Fitting a minibinder to a leucine-rich repeat protein

How does a small helical protein hold on to a surface made of strands and loops? This site, on a leucine-rich repeat protein from Gilliamella, mixes tyrosines, methionines and branched hydrocarbon side chains with glycines and a few charges. A binder has to cover the oily parts without stranding polar groups away from water. All structures and outcomes here are computed, so every statement about binding is a prediction and none is a measurement.

The target sequence is: MDFFDYLNKHGVIYSARDGMLYIYESLDLVGASVSELCDYLTVMGDFYWPDESVYKMPKKLIVYGDLYICNNAITTLPDDLMVGGDLDLGETAISQLPNNLIVGGDLGLGYTQITRLPNNLSVGGDLDLSHTSVTELPDDLFVGGAIDR

The starting binder, 75 residues long, is: NLSIEEIFEELAIELAREIVESDLSREQKVKPLEKLIDMQFGKFSTEEKIEILEEVVGDDKELLELLKKYVKSKQ

Structure prediction before any mutation:
Amino acid sequence: MDFFDYLNKHGVIYSARDGMLYIYESLDLVGASVSELCDYLTVMGDFYWPDESVYKMPKKLIVYGDLYICNNAITTLPDDLMVGGDLDLGETAISQLPNNLIVGGDLGLGYTQITRLPNNLSVGGDLDLSHTSVTELPDDLFVGGAIDR
Amino acid sequence: NLSIEEIFEELAIELAREIVESDLSREQKVKPLEKLIDMQFGKFSTEEKIEILEEVVGDDKELLELLKKYVKSKQ
């Protein structure tokens, strides 16, 4: 199903211009047959990522709430991702994080294959690195809460 | 440098401008703007929220009055 067809069918309040898509509520794509996302996507609420593989990732994704990922096979995230709430990537196939990742709440990385943290990582809450191979914390890391190693 | 909270406050002001300038009807703009105020402007006083709204909303006096009433109802 085309992404805009999904939005219109479900009565999602949004606006779009110049390749930028703004969703003015929480967006739940779990169980949706949506595998292509817009280049520039902003979700004002929580965002539930699609179950199936996304073949066109956003170049920029801003989520004001939590970003929920139920697809344990996910390996990458959009560049310069901003999440206002929590981001739990624990037990996913993620092997690297995008540079300049901002998470306003907690960032969970437990039981991932991550071996290094990206440049300019900012976490407002707790950072869970338990059961990872991360050995060095970058000098530019910001964590407002605790770091669990 | 900006704190994470300041970054999202600035993004929220820009998102409010996008809502105002969008093709949505005035009626459709109200709920998103009210939610955005509740989610991201919590640290601002009532007076500060009104100042932000006056700048962002600009010439749409009817929308501005609806949002001012909303903000005052929460104080």

The binder's first helix presents I4, F8, L11, L15, E18 and I19, a loop supplies L24, and the second helix adds P32, K35, L36, M39 and Q40. Each trial alters the best design so far, called the incumbent, and is compared with it. Changes are always to the binder, and they come in pairs, so neither alone can be assigned the outcome.

Q: Which is predicted to bind more strongly, I4V/I19F or the incumbent?

A: The incumbent, by far. Binder I4 lies against target I102, S122, V123 and F142, and the shorter valine no longer reaches V123. F19 meets target Y24 as isoleucine does, but binder P32 loses that tyrosine. A looser fit at both spots may be the cost.

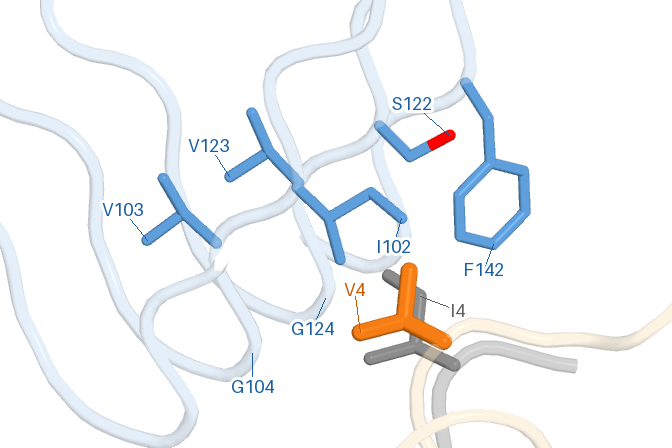
I4V near target I102, S122, V123 and F142, with the old side chain gray, the new one orange and target residues blue. The close-ups each come from a single predicted structure, whose polar contacts are dashed; the text follows the consensus of the predictions, so the two can differ.

Q: Is I7S/A12L a stronger or weaker binder in the prediction?

A: Much weaker. In the first helix, position 7 only grazes the target with either side chain. L12 reaches target Y64 more fully than alanine, but binder L11 and Q40 stop resting against that ring, which suggests the leucine crowds its neighbours.

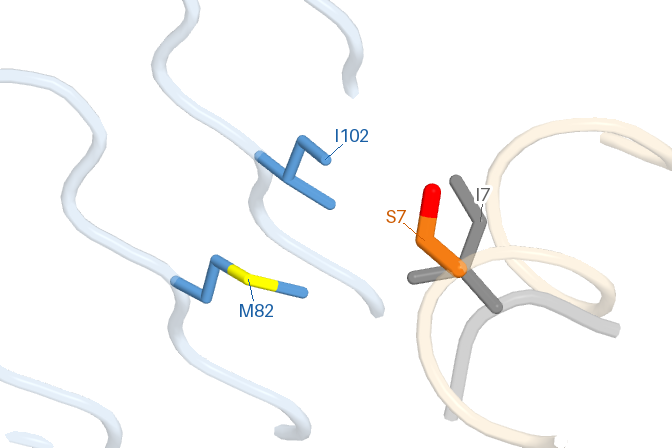
I7S beside target M82 and I102.

Q: Is E18R/P32A tolerated without loss of predicted affinity?

A: Yes, and it even improves. R18 gives up the salt bridge to target R17 and brings like charges together, but it hydrogen-bonds to target Y22. A32 keeps target Y24 and releases M44, while binder K31 and K35 gain target I13 and E25. Replacing proline may let the second helix settle differently. Both changes enter the incumbent.

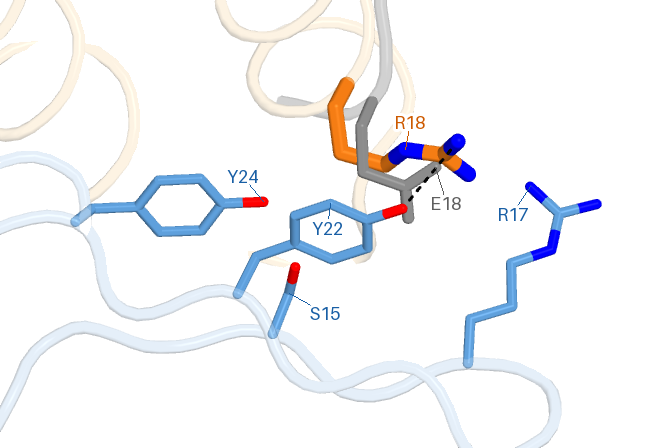
E18R among target S15, R17, Y22 and Y24.

Q: How does I4R/A32K rank against the incumbent for predicted binding?

A: The incumbent is far stronger. The model cannot place this variant reliably, so its contacts are unknown. Both changes put long, charged side chains where nonpolar ones meet the target, near V123 and F142 in one case and Y24 in the other, and burying charge is generally costly.

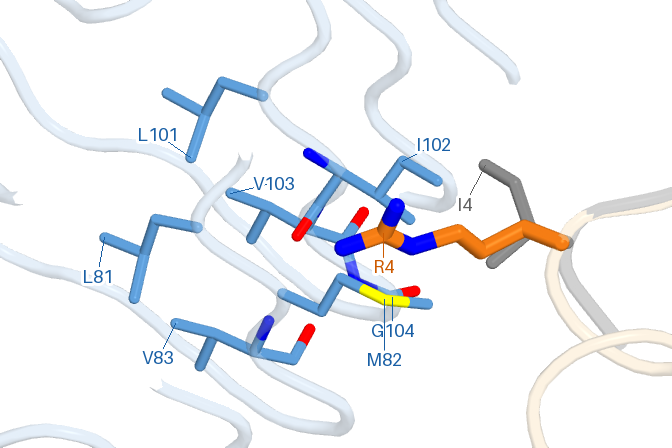
I4R, laid onto the earlier design's pose, near target M82, V83, I102 and V103.

Q: Does L36M/Q40V strengthen or weaken predicted binding?

A: It weakens it. In the second helix, M36 touches target M44 as leucine does. Binder Q40 in the incumbent hydrogen-bonds to the backbone of M44. Valine contacts M44 and Y64, but its side chain cannot make that bond, a plausible part of the loss.

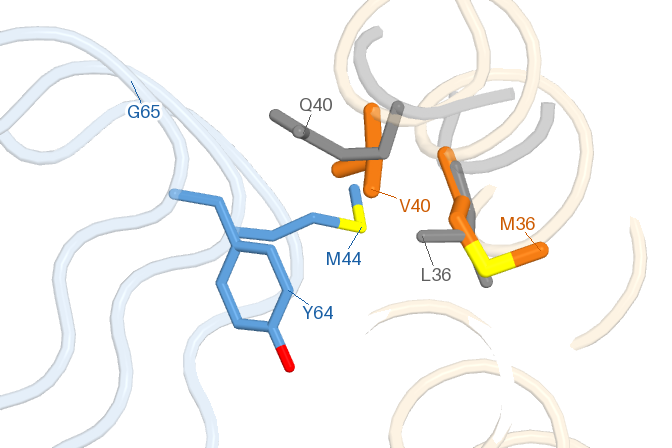
Q40V and L36M beside target M44, Y64 and G65.

Q: Can the binder take R18E/Q40R and keep its predicted affinity?

A: Yes, it is about unchanged. E18 recovers the salt bridge with target R17 and gives up the hydrogen bond to Y22. R40 bonds to the backbone of target Y64 instead of M44. These look like even trades, and the incumbent stays.

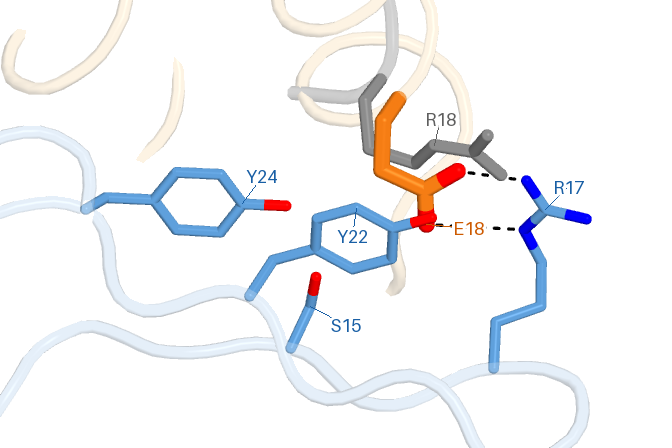
R18E near target R17, Y22 and Y24.

Q: Which should bind more tightly in the model, A32N/L36T or the incumbent?

A: The incumbent, by a wide margin, and no dependable arrangement emerges for the variant. Binder A32 and L36 offer hydrocarbon to target Y24 and M44. Asparagine and threonine are more polar and less suited to a helix, so both contact and fold may suffer.

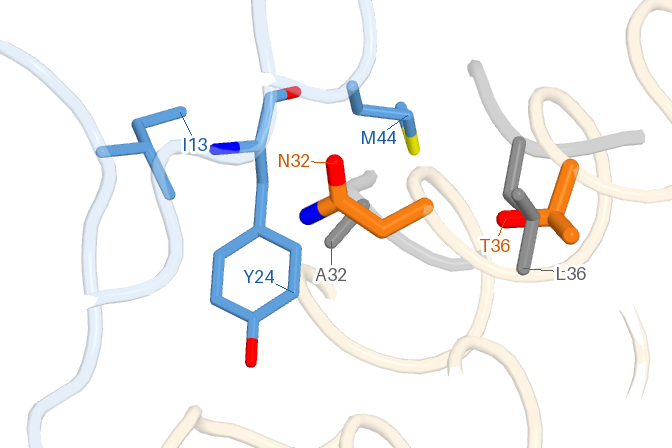
A32N and L36T with target I13, Y24 and M44.

Q: Is L11M/R18I predicted to be stronger or weaker than the incumbent?

A: Stronger. M11 keeps leucine's contacts with target Y64 and M82, including the backbone hydrogen bond involving Y64, and also reaches I62. I18 lies against target R17 and Y22 with no clash of charges. Binder E21 now forms a salt bridge with R17, and binder L24 gains target S15. Fuller coverage and better charge pairing probably both help. The two changes are carried forward.

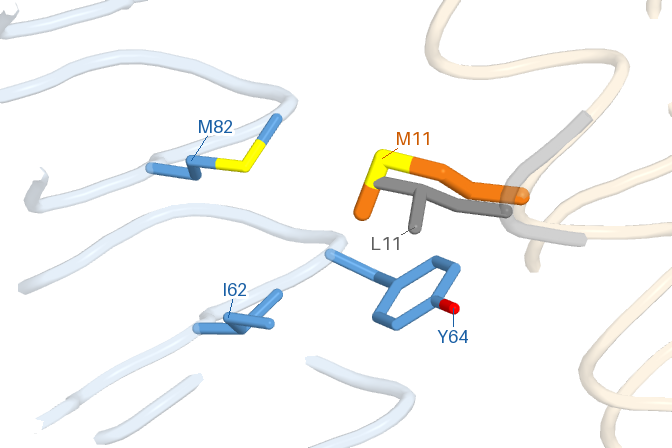
L11M against target I62, Y64 and M82.

Q: Is A12F/K31R tolerated without a predicted loss?

A: No, the loss is large. F12 only brushes target Y64 despite its bulk, and R31, in the second helix, largely lets go of target I13. Binder F8 loses target M82, and binder Q40 loses both its hydrogen bond and Y64. As with leucine, a larger residue at 12 may disturb its neighbours.

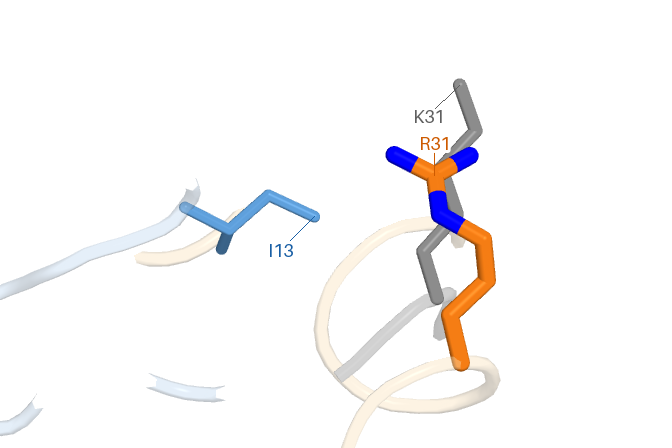
K31R beside target I13.

Q: Between I4W/M11F and the incumbent, which has the stronger predicted binding?

A: The incumbent, by a long way. W4 keeps target F142 but leaves S122 and V123 for G104 and G124. F11 retains methionine's partners, while binder L24, K31 and K35 lose theirs at target S15, I13 and E25. The large rings may shift the whole binder.

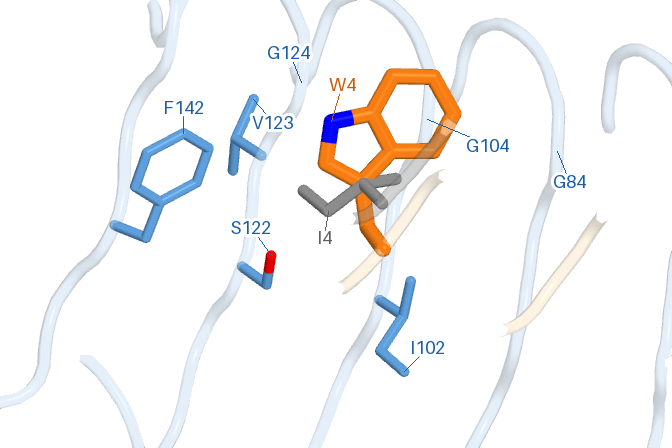
I4W among target G104, S122, V123, G124 and F142.

Q: Does the model make I4Y/E21A a stronger or weaker binder?

A: Weaker. Y4 moves onto target G104 and G124, leaving S122, V123 and F142. Glycines have no side chains to nestle against, so this is probably a poor exchange. In the first helix, A21 cannot form the salt bridge to target R17, and binder I18 loses R17 too.

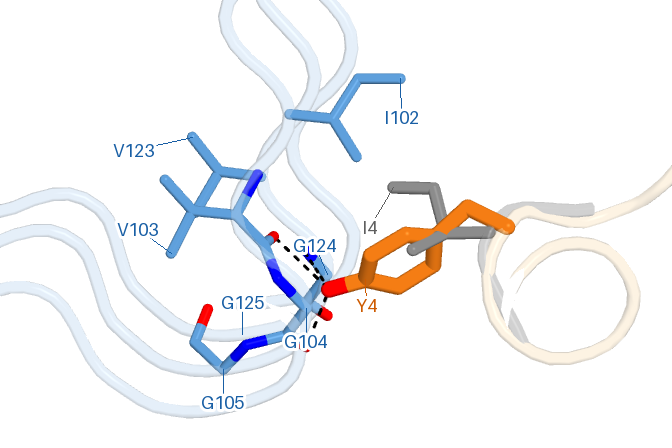
I4Y near target I102, V103, G104 and G124.

Q: Does predicted affinity survive I18S/M39A?

A: No, it falls sharply. S18 gains hydrogen bonds with target Y24 but leaves R17, and binder L15 loses target Y22. M39 in the incumbent only skims the target, and alanine makes no lasting contact. The new hydrogen bonds apparently cannot repay the lost nonpolar bulk.

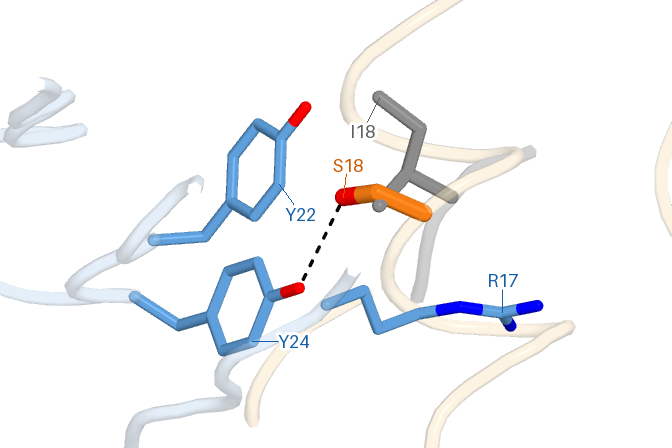
I18S with target R17, Y22 and Y24.

Q: Which appears stronger in the model, I4S/M11W or the incumbent?

A: The incumbent. Small, polar S4 gives up target S122, V123 and F142 and only grazes the nearby surface. W11 keeps I62, Y64 and M82, so the vacated patch around position 4 is the more visible explanation.

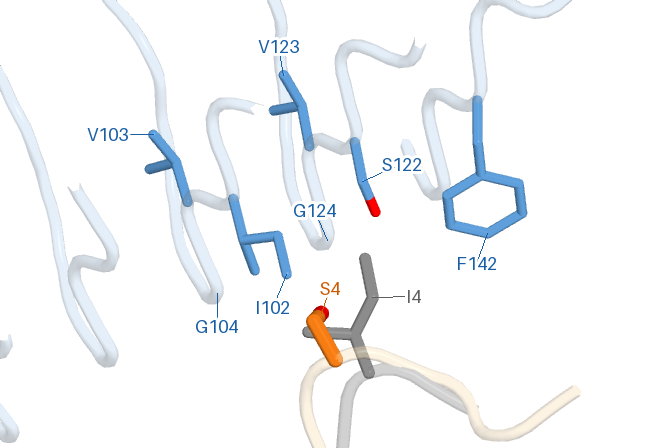
I4S near target I102, S122, V123 and F142.

Q: Is L24M/A32I expected to be a stronger or weaker binder?

A: Weaker. Leucine in the binder's loop spans target I13, S15 and Y24, whereas methionine keeps only Y24. I32 adds target M44, but binder K31 and K35 lose their partners and Q40 its hydrogen bond. Extra bulk at 32 may displace the second helix.

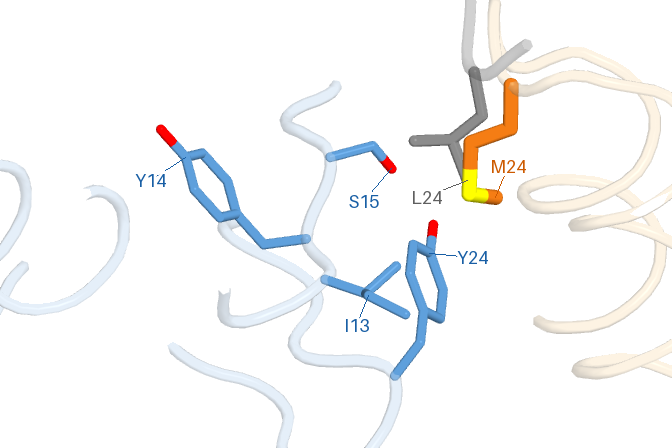
L24M beside target I13, S15 and Y24.

Q: Is F8I/E21N tolerated with predicted affinity intact?

A: No, affinity is lost. The ring of binder F8 covers target M82, V83, G84 and I102, while isoleucine reaches only G84. Neutral N21 loses the salt bridge and drifts free of the target. Either loss could matter.

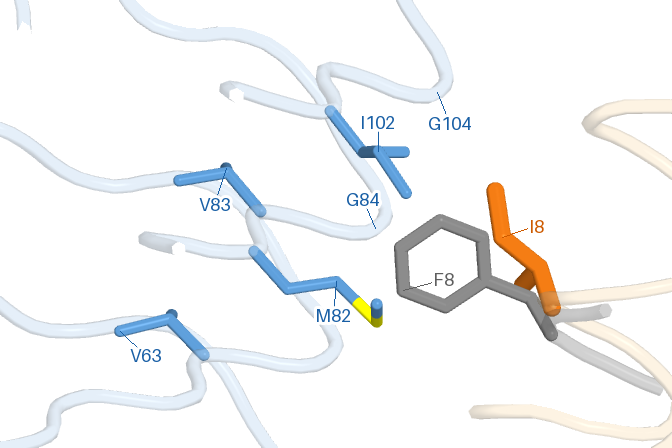
F8I among target M82, V83, G84 and I102.

Q: Where does K31L/L36R rank against the incumbent in predicted strength?

A: Far below it. L31 still meets target I13 and R36 still meets M44, and only the contact of binder L24 with target S15 disappears. The contacts do not explain so large a drop, though a charge beside nonpolar M44 may be costly.

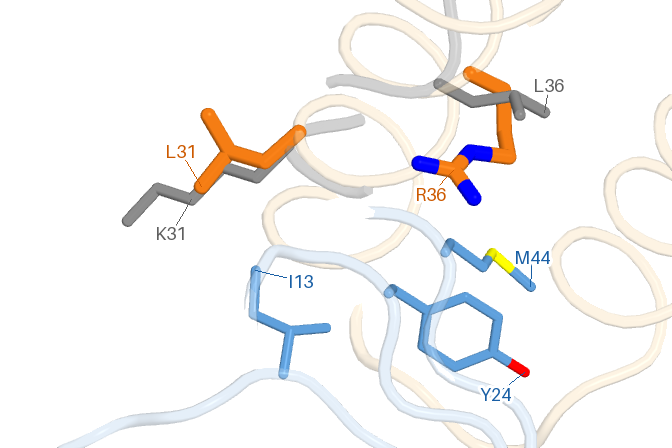
L36R and K31L with target I13, Y24 and M44.

Q: Is I18E/Q40P stronger or weaker by prediction?

A: Weaker. E18 forms a salt bridge with target R17 and keeps Y22. P40, however, loses the hydrogen bond to the backbone of target M44 and the contact with Y64. Proline may also distort the second helix.

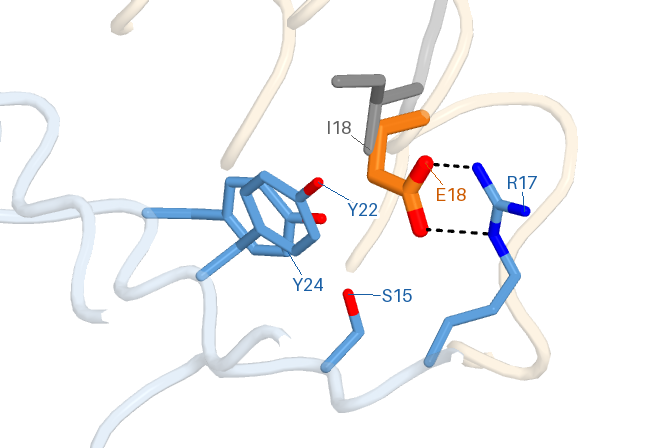
I18E near target R17, Y22 and Y24.

Q: Can I18L/L24G be made without losing predicted affinity?

A: No, the loss is large, and the variant's position on the target is too uncertain to read. Leucine at 18 is chemically close to isoleucine. Glycine at 24 removes the side chain covering target I13, S15 and Y24 and could loosen the loop, making it the likelier cause, though that is unproven.

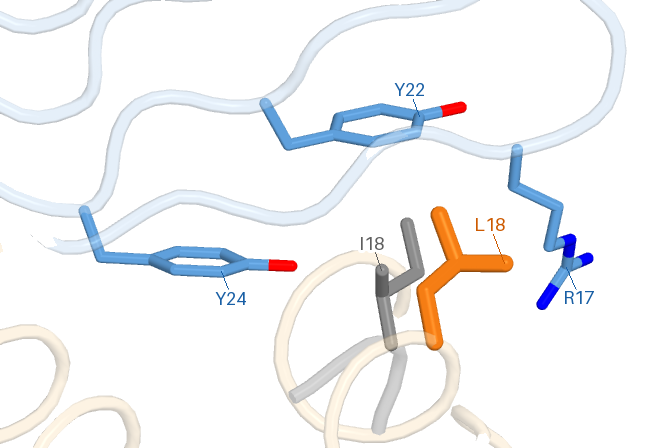
I18L beside target R17, Y22 and Y24.

Q: Which is modelled to bind more strongly, I4Y/A32Q or the incumbent?

A: The incumbent, by far. Y4 again leaves target S122 and V123 for the glycines, this time retaining F142. Q32 still touches target Y24, and binder K35 gains a hydrogen bond to that residue's backbone. Yet binder L24 loses I13 and S15, and I18 loses R17, suggesting a poorer fit at both ends of the site.

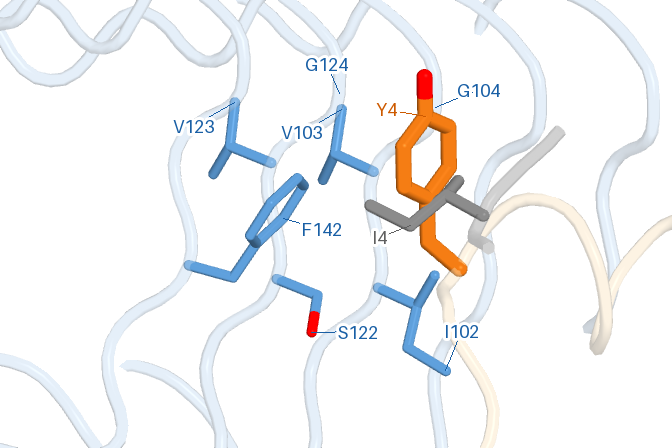
I4Y among target G104, S122, V123, G124 and F142.

The best design overall is the incumbent established by L11M/R18I. It differs from the start by L11M/E18I/P32A, has a confidently modelled interface and is predicted to bind far more strongly.

Its sequence is: NLSIEEIFEEMAIELARIIVESDLSREQKVKALEKLIDMQFGKFSTEEKIEILEEVVGDDKELLELLKKYVKSKQ

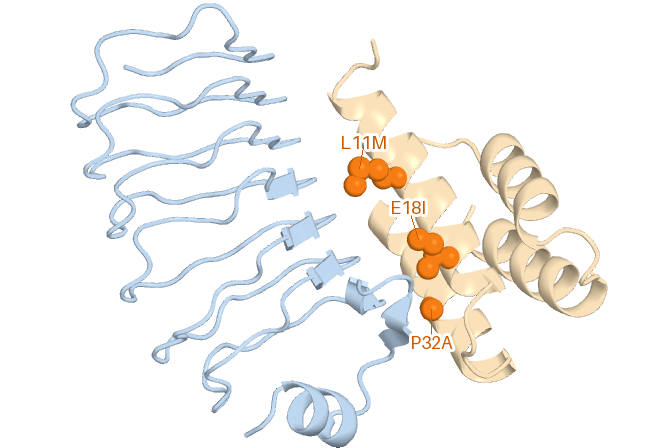
The whole final complex, with the target pale blue, the binder pale orange and side chains that differ from the start as orange spheres.

What does this target want from a binder? The predictions favor a mostly nonpolar stripe along the first helix. It has isoleucine at 4 against target V123 and F142, phenylalanine at 8 over M82, V83 and I102, and methionine at 11 across I62, Y64 and M82. Binder L15 and I19 continue the stripe over the tyrosines, and isoleucine at 18 lies against target R17 and Y22, with glutamate at 21 supplying the countercharge.

Beyond that helix, they favor leucine at 24 spanning target I13, S15 and Y24, a small alanine at 32, and leucine at 36 against M44. Lysines at 31 and 35 reach target I13 and E25, and position 40 suits a side chain able to hydrogen-bond to the target's backbone, such as glutamine.

The predictions disfavor smaller, aromatic or charged replacements at 4, bulk at 12, long or polar side chains at 32, polar ones at 36, and the removal of surface at 8 or 24. Because the changes come in pairs, these preferences are inferences, firmest where the same position fares poorly with several different partners.